# Side-chain replacements in a minibinder against a HicA toxin

The target is an addiction module toxin of the HicA family, the toxic half of a bacterial toxin–antitoxin pair.

Target sequence: MTKLPVVSGKDVIKALNRAGFYIHHQKGSHVTLRKKEDVKVRVVVPLHRVIKRGTLRSIIKDAGLSVEEFIELLRG

Starting binder, a helical protein of 79 residues: QPMTDDELLIAAQRAEGRIAARFVAALQSGRYTKAELRELRREFRRVRDGFSQGSPDDRRVFRNSVNEWIAELDRLLAQ

Predicted starting complex, target first:
């Protein structure tokens, strides 16, 4: 059982960028990203200093990643 | 007020994303010219080369991401 890390929205965006996502647009404190290879895949990331655990779980799922894959992407 | 390294990276990634959105839209329409592709490539090169602040790791991550877009444009322009 792999625990979710404590991360910021900016950390999430860096990890998603390494997974082939790019920023489509920003509206206020939220950034929408799309996957380069399948632009119908979109994920919304709040630019909070600490992302709530439930929100992070949803982001990872919507990005099509496992928690383990996401953690690897955080490390770069 | 000076921007933090994280704010600098996000701003650069937003600039990249605006160009990427235009490129993706062009590909989806199927209606683009080589002149338009060269303009997009020039814009990607400009944002890549203009991001000189922030940590070395952040600059590397950003340049690698933009270079992937440029490589796709190079492929299309070579056809």
């Amino acid at each position: 059982m792999t625990k979710l890390p404590v991360v910021s929205g900016k950390d999430v965006i860096k990890a998603l960028n390494r997974a082939g996502f790019y920023i489509h647009h920003q509206k206020g404190s939220h950034v929408t990203l799309r996957k380069k290879e399948d632009v119908k895949v979109r994920v919304v990331v709040p630019l909070h200093r600490v992302i709530k655990r439930g929100t992070l779980r949803s982001i990872i799922k919507d990005a099509g990643l496992s928690v383990e894959e996401f953690i690897e992407l955080l490390r770069g | 007020q000076p921007m933090t390294d994280d704010e600098l990276l996000i701003a650069a990634q937003r600039a990249e994303g605006r160009i990427a959105a235009r490129f993706v839209a062009a590909l989806q329409s199927g209606r683009y010219t080589k002149a338009e592709l060269r303009e997009l490539r020039r814009e990607f090169r400009r944002v890549r080369d203009g991001f000189s602040q922030g940590s070395p790791d952040d600059r590397r991550v950003f340049r690698n991401s933009v270079n992937e877009w440029i490589a796709e444009l190079d492929r299309l322009l070579a056809q």

The site spanned a target helix bearing Lys10, Ile13, Lys14, Asn17 and Arg18, strand residues including Tyr22, Ile23 and Gln26, and nearby loops. The binder faced it with helices 1 and 3.

All structures and outcomes here came from computational prediction, with no laboratory measurement. Each design made replacements in the best binder so far, called the parent, and was compared with it.

## Design 1

Glu68→Arg and Glu72→Asp altered binder helix 3. Glu68 had formed a salt bridge with target Lys36, while Glu72 had no consistent contact. In short, predicted binding was far better, and this design became the parent.

Arg68 hydrogen-bonded to target Asn17, including its backbone, and Asp72 took over the bridge to Lys36. Binder Asp6 also gained a bridge to target Lys10. The pair probably helped by adding polar contacts while keeping Lys36 partnered.

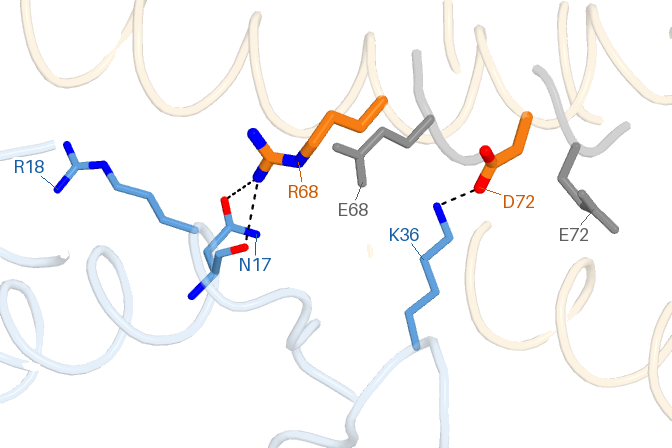
Glu68→Arg and Glu72→Asp near target Asn17, Arg18 and Lys36, with old side chains gray, new ones orange and target residues blue. Only one of the repeated predictions is pictured each time, with dashes for its possible hydrogen bonds; the text goes by what most predictions agree on, which may be fewer bonds.

## Design 2

Gln13→Trp and Gly17→Phe placed two aromatic rings on helix 1. Gln13 had rested against target Ile23, and Gly17 had grazed target Tyr22 and Ile23. For this variant, predicted affinity declined sharply.

No reliable bound arrangement emerged. The rings may have been too bulky for so close an approach, although neither was tested alone.

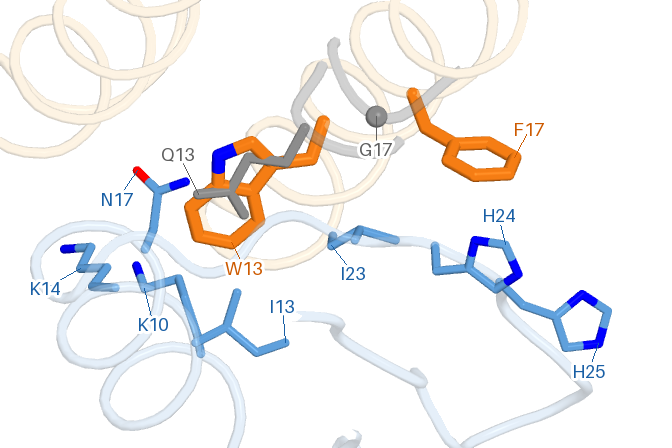
Gln13→Trp and Gly17→Phe near target Ile13, Asn17, Ile23 and His24.

## Design 3

Ile10→Met in helix 1 accompanied Asp58→Gln in helix 3. Ile10 had contacted target Ile13, Ile23 and Leu47, and Asp58 had bridged target Lys10 and Lys14. The pair amounted to a large loss for modelled binding.

Met10 kept the same partners, but Gln58 only brushed Lys14, and binder Asp6 switched its bridge from Lys10 to Lys14. Removing a negative charge beside two lysines was a likely contributor.

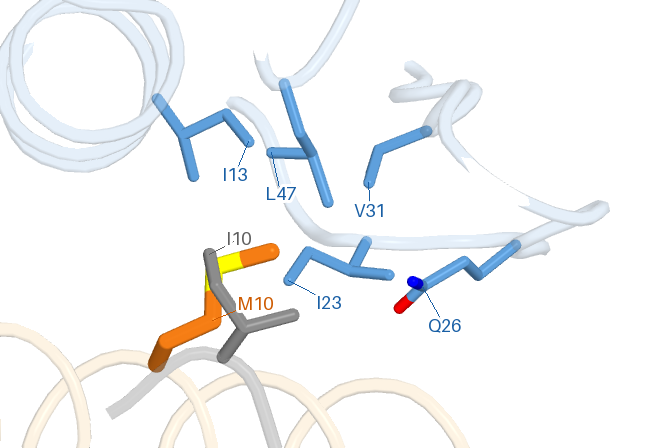
Ile10→Met near target Ile13, Ile23 and Leu47.

## Design 4

Arg68→Ser and Trp69→Asp changed neighbors in helix 3. Arg68 had hydrogen-bonded to target Asn17, and Trp69 had lain against target Tyr22 and Lys36. Put briefly, the prediction was far worse.

The binder could not be placed with confidence. Two short polar side chains presumably could not supply the reach of arginine and the broad face of tryptophan.

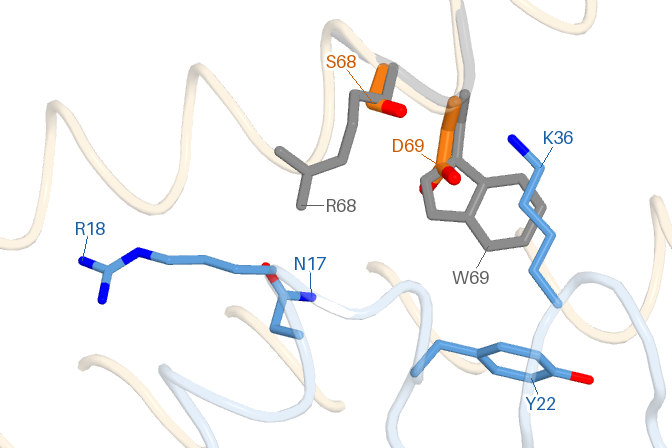
Arg68→Ser and Trp69→Asp, laid onto the parent's pose, near target Asn17, Arg18, Tyr22 and Lys36.

## Design 5

Asp6→Gln in helix 1 was paired with Arg68→Lys. Asp6 had formed a salt bridge with target Lys10, and Arg68 had bonded to target Asn17. Computed affinity held roughly steady, and the parent was retained.

Gln6 still touched Lys10, without the bridge, and Lys68 merely grazed target Arg18. Neither original interaction therefore seemed essential, and a long, positive side chain may have been enough at position 68.

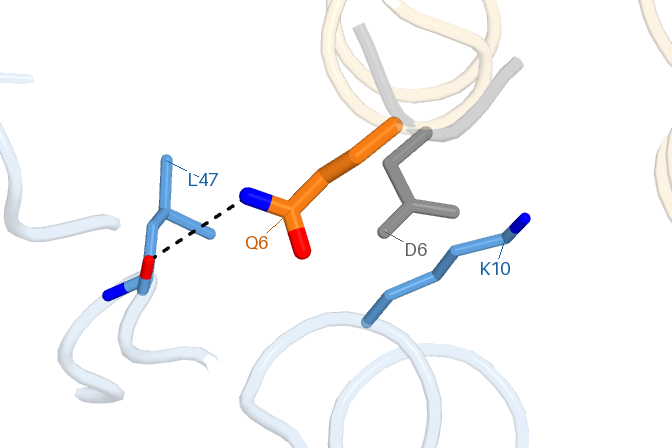
Asp6→Gln near target Lys10 and Leu47.

## Design 6

Glu16→Gln in helix 1 came with Arg68→Thr. Glu16 had lightly touched target Asn17, the hydrogen-bonding partner of Arg68. The change counted as a loss for predicted binding.

Gln16 remained peripheral, while Thr68 left Asn17 and scarcely reached target Lys36. Binder Val24 lost target Tyr22, and binder Asp72 lay near the like-charged target Glu37. Reduced length and charge at position 68 offered a plausible, though not isolated, cause.

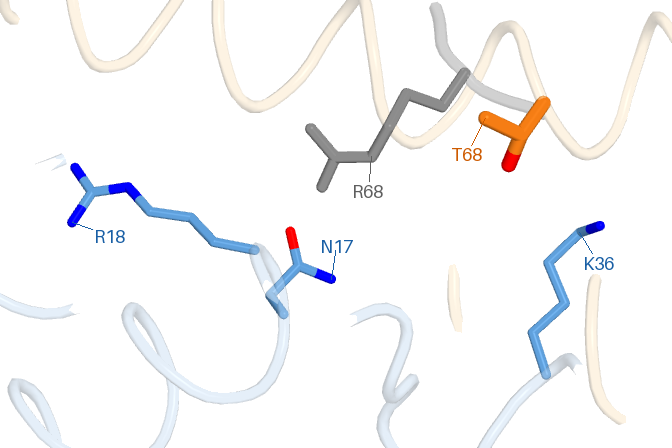
Arg68→Thr near target Asn17, Arg18 and Lys36.

## Design 7

Asp58→Lys and Asp72→Leu replaced two acids in helix 3. The first had bridged target Lys10 and Lys14, the second target Lys36. In sum, the computed result was far worse.

No dependable complex was predicted. Lys58 would be expected to repel the target's lysines, and Leu72 could offer no compensating charge.

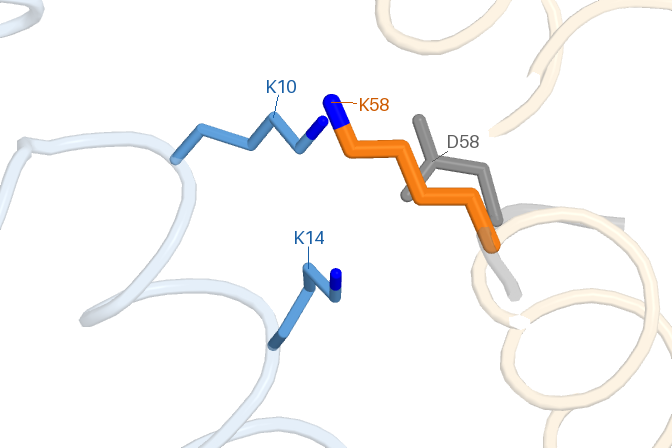
Asp58→Lys, laid onto the parent's pose, near target Lys10 and Lys14.

## Design 8

Lys34→Arg in helix 2 was combined with Val61→Phe in helix 3. Lys34 had no persistent partner, and Val61 had touched target Lys14. For this variant, predicted affinity improved, and both replacements were carried forward.

Arg34 still made no lasting contact, whereas Phe61 spread across target Lys14, Asn17 and Arg18. Binder Gln28 also reached target Val39. The ring was the likelier contributor, since lysine and arginine have nonpolar stems suited to packing, but it was not tested separately.

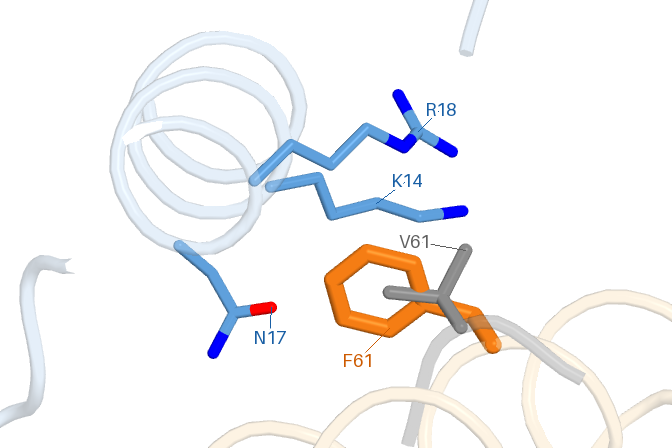
Val61→Phe near target Lys14, Asn17 and Arg18.

## Design 9

Ile10→Met was now made alone. In this parent, Ile10 had nestled against target Ile23 and Leu47. In a word, the prediction was worse.

Met10 kept Leu47 but exchanged Ile23 for target Val31, and binder Leu9 and Gln28 each lost a contact. Branched isoleucine may have fitted better than flexible methionine. The steeper fall in design 3 suggested an added cost from Asp58→Gln, although the parents differed.

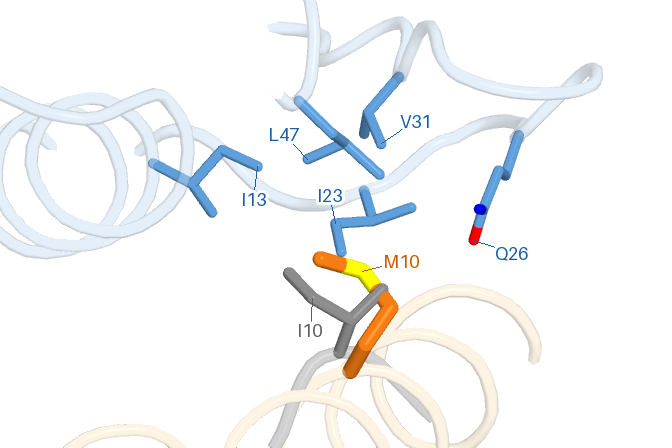
Ile10→Met near target Ile23, Val31 and Leu47.

## Design 10

Phe61→Tyr and Trp69→Ile changed two aromatic residues of helix 3. Phe61 had covered target Lys14, Asn17 and Arg18, and Trp69 had met target Tyr22 and Lys36. Modelled affinity fell steeply.

The binder's position became uncertain. Burial of the new hydroxyl, loss of the large indole ring, or both could have been responsible.

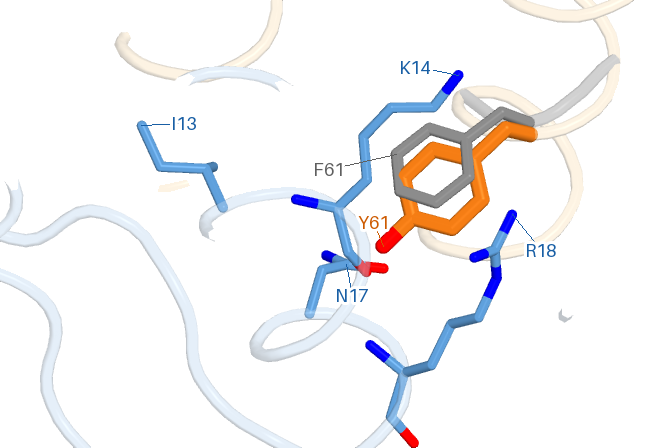
Phe61→Tyr, laid onto the parent's pose, near target Lys14, Asn17 and Arg18.

## Design 11

Ala20→Trp in helix 1 accompanied Arg68→Thr. Ala20 had sat against target Tyr22, and Arg68 had bonded to target Asn17. Together they represented a large loss for expected binding.

No convincing docked structure was obtained. Because the binder had still docked with Thr68 in design 6, crowding between Trp20 and Tyr22 was a reasonable suspicion.

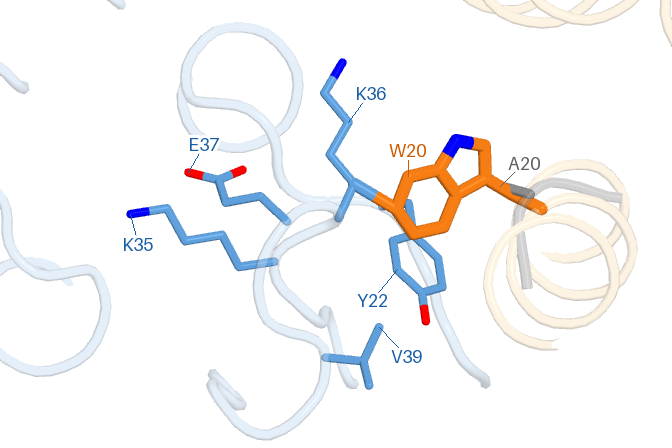
Ala20→Trp near target Tyr22, Lys36 and Val39.

## Design 12

Leu9→Phe and Glu16→Arg both lay in helix 1. Leu9 had leaned on target Lys10 and Lys14, and Glu16 had skimmed target Asn17. Simply stated, predicted binding was far worse.

The binder shifted, and neither new residue kept a steady contact. Binder Ser65 and Arg68 each lost a hydrogen bond to Asn17. Either the larger ring or the reversed charge near a basic surface might have displaced it.

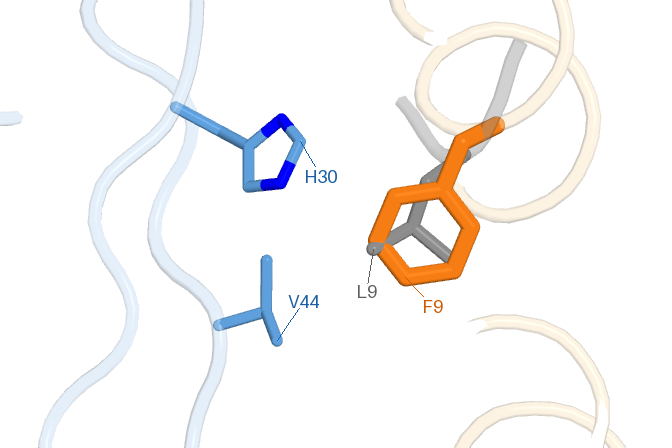
Leu9→Phe, with the parent laid onto the new pose, near target His30 and Val44.

## Design 13

Ala21→Leu in helix 1 was paired with Asp58→Glu. Ala21 had only just reached target Tyr22, and Asp58 had bridged target Lys10 and Lys14. For this variant, computed affinity declined.

Leu21 contacted target His24, but Glu58 bridged only Lys10. The shorter aspartate may have been better placed to serve both lysines, though a cost from Leu21 could not be excluded.

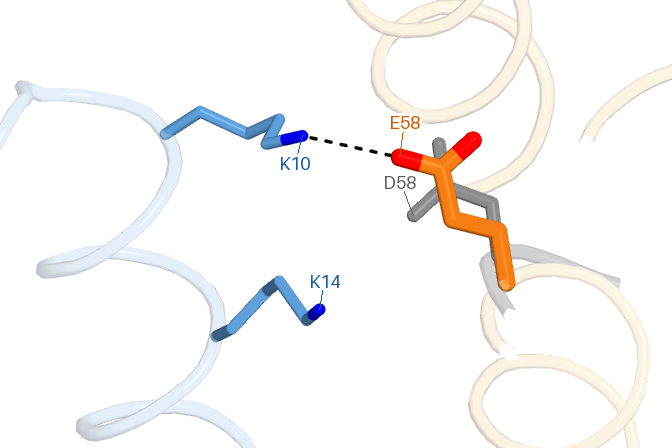
Asp58→Glu near target Lys10 and Lys14.

## Design 14

Gln13→Met changed a helix 1 residue that had rested on target Ile23. The replacement proved a gain for predicted binding and was carried forward.

Met13 retained Ile23 and added target Ile13 and Asn17. Binder Ile10 regained target Ile13, while binder Gln28 lost target Val39. A nonpolar chain of similar length probably suited the two isoleucines better than an amide did. Its slenderness may also have mattered, given the result with tryptophan in design 2.

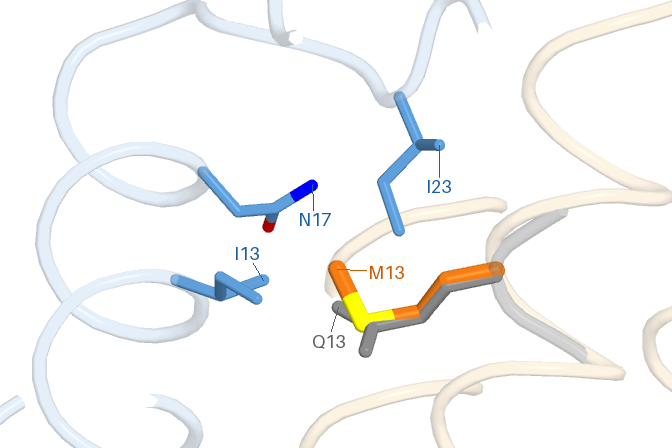
Gln13→Met near target Ile13, Asn17 and Ile23.

## Design 15

Gly17→Asn added a side chain where binder helix 1 had grazed target Tyr22 and Ile23. In brief, the modelled outcome was far worse.

The new asparagine touched Tyr22 and hydrogen-bonded to the Ile23 backbone. However, binder Arg14 lost its packing against Ile23, and binder Ala20 and Val24 both lost Tyr22. Glycine apparently allowed a close approach that larger residues obstructed, consistent with design 2.

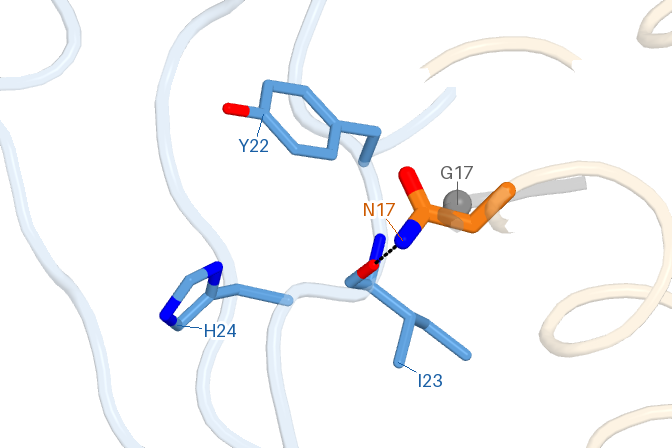
Gly17→Asn near target Tyr22, Ile23 and His24.

## Design 16

Leu9→Asp put an acid where leucine had lain across target Lys10 and Lys14. Predicted affinity declined for this variant.

Asp9 formed a salt bridge with Lys10 but no longer touched Lys14, and binder Ile10 lost target Ile13 and Ile23. The new charge pair seemingly did not repay the lost nonpolar packing.

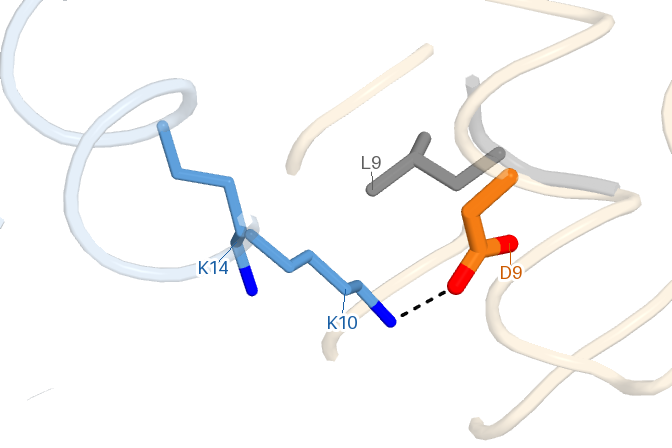
Leu9→Asp near target Lys10 and Lys14.

## Design 17

Leu9→Arg was combined with Arg68→Thr. Leu9 had contacted target Lys10 and Lys14, and Arg68 had bonded to target Asn17. The pair amounted to a large loss for computed binding.

Arg9 lay against the like-charged Lys14, and Thr68 bonded to target Lys36 instead of Asn17. The bridge to Lys10 passed from binder Asp6 to Glu7, and binder Ile10 lost target Ile23. Repulsion at position 9 may have compounded the shortening at position 68.

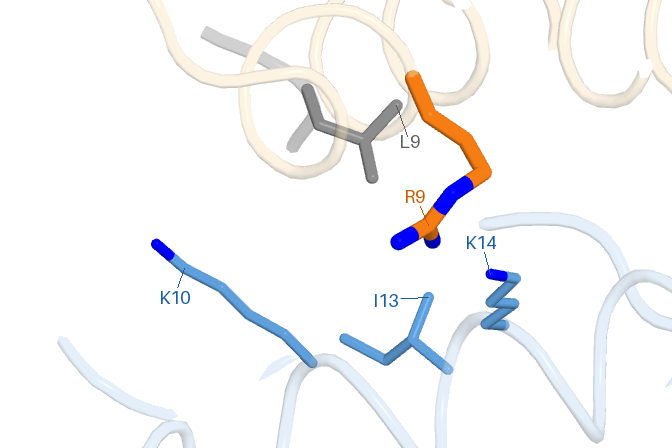
Leu9→Arg near target Lys10, Ile13 and Lys14.

## What the target wants from a binder

Design 14 was the best overall, with a confidently modelled interface and far better predicted binding than the start. It carried Gln13→Met, Lys34→Arg, Val61→Phe, Glu68→Arg and Glu72→Asp.

Final sequence: QPMTDDELLIAAMRAEGRIAARFVAALQSGRYTRAELRELRREFRRVRDGFSQGSPDDRRFFRNSVNRWIADLDRLLAQ

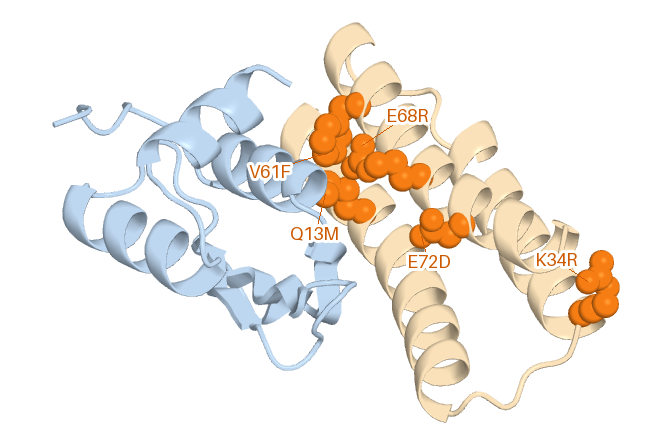
The whole final complex, with the target pale blue, the binder pale orange and side chains that differ from the start as orange spheres.

On binder helix 1, the predictions favored medium-sized nonpolar side chains: Leu9 across target Lys10 and Lys14, and Ile10 and Met13 against target Ile13 and Ile23. They favored glycine at position 17 and probably a small residue at 20, beside target Tyr22. Binder Arg14 and Val24 contacted target Gln26 and Tyr22, respectively, but were never varied.

On helix 3, where all evidence came from paired replacements, the predictions favored aromatic Phe61 over the target helix and Trp69 against target Tyr22 and Lys36. Aspartates at 58 and 72 matched the target's lysines, while Ser65 and Arg68 bonded to target Asn17. Lysine also appeared acceptable at 68.

The predictions argued against bulk where helix 1 approached most closely, either charge at position 9, a short side chain at 68, and removal of Asp58 or Trp69. A new salt bridge or hydrogen bond was generally a poor trade when it displaced the packing around it.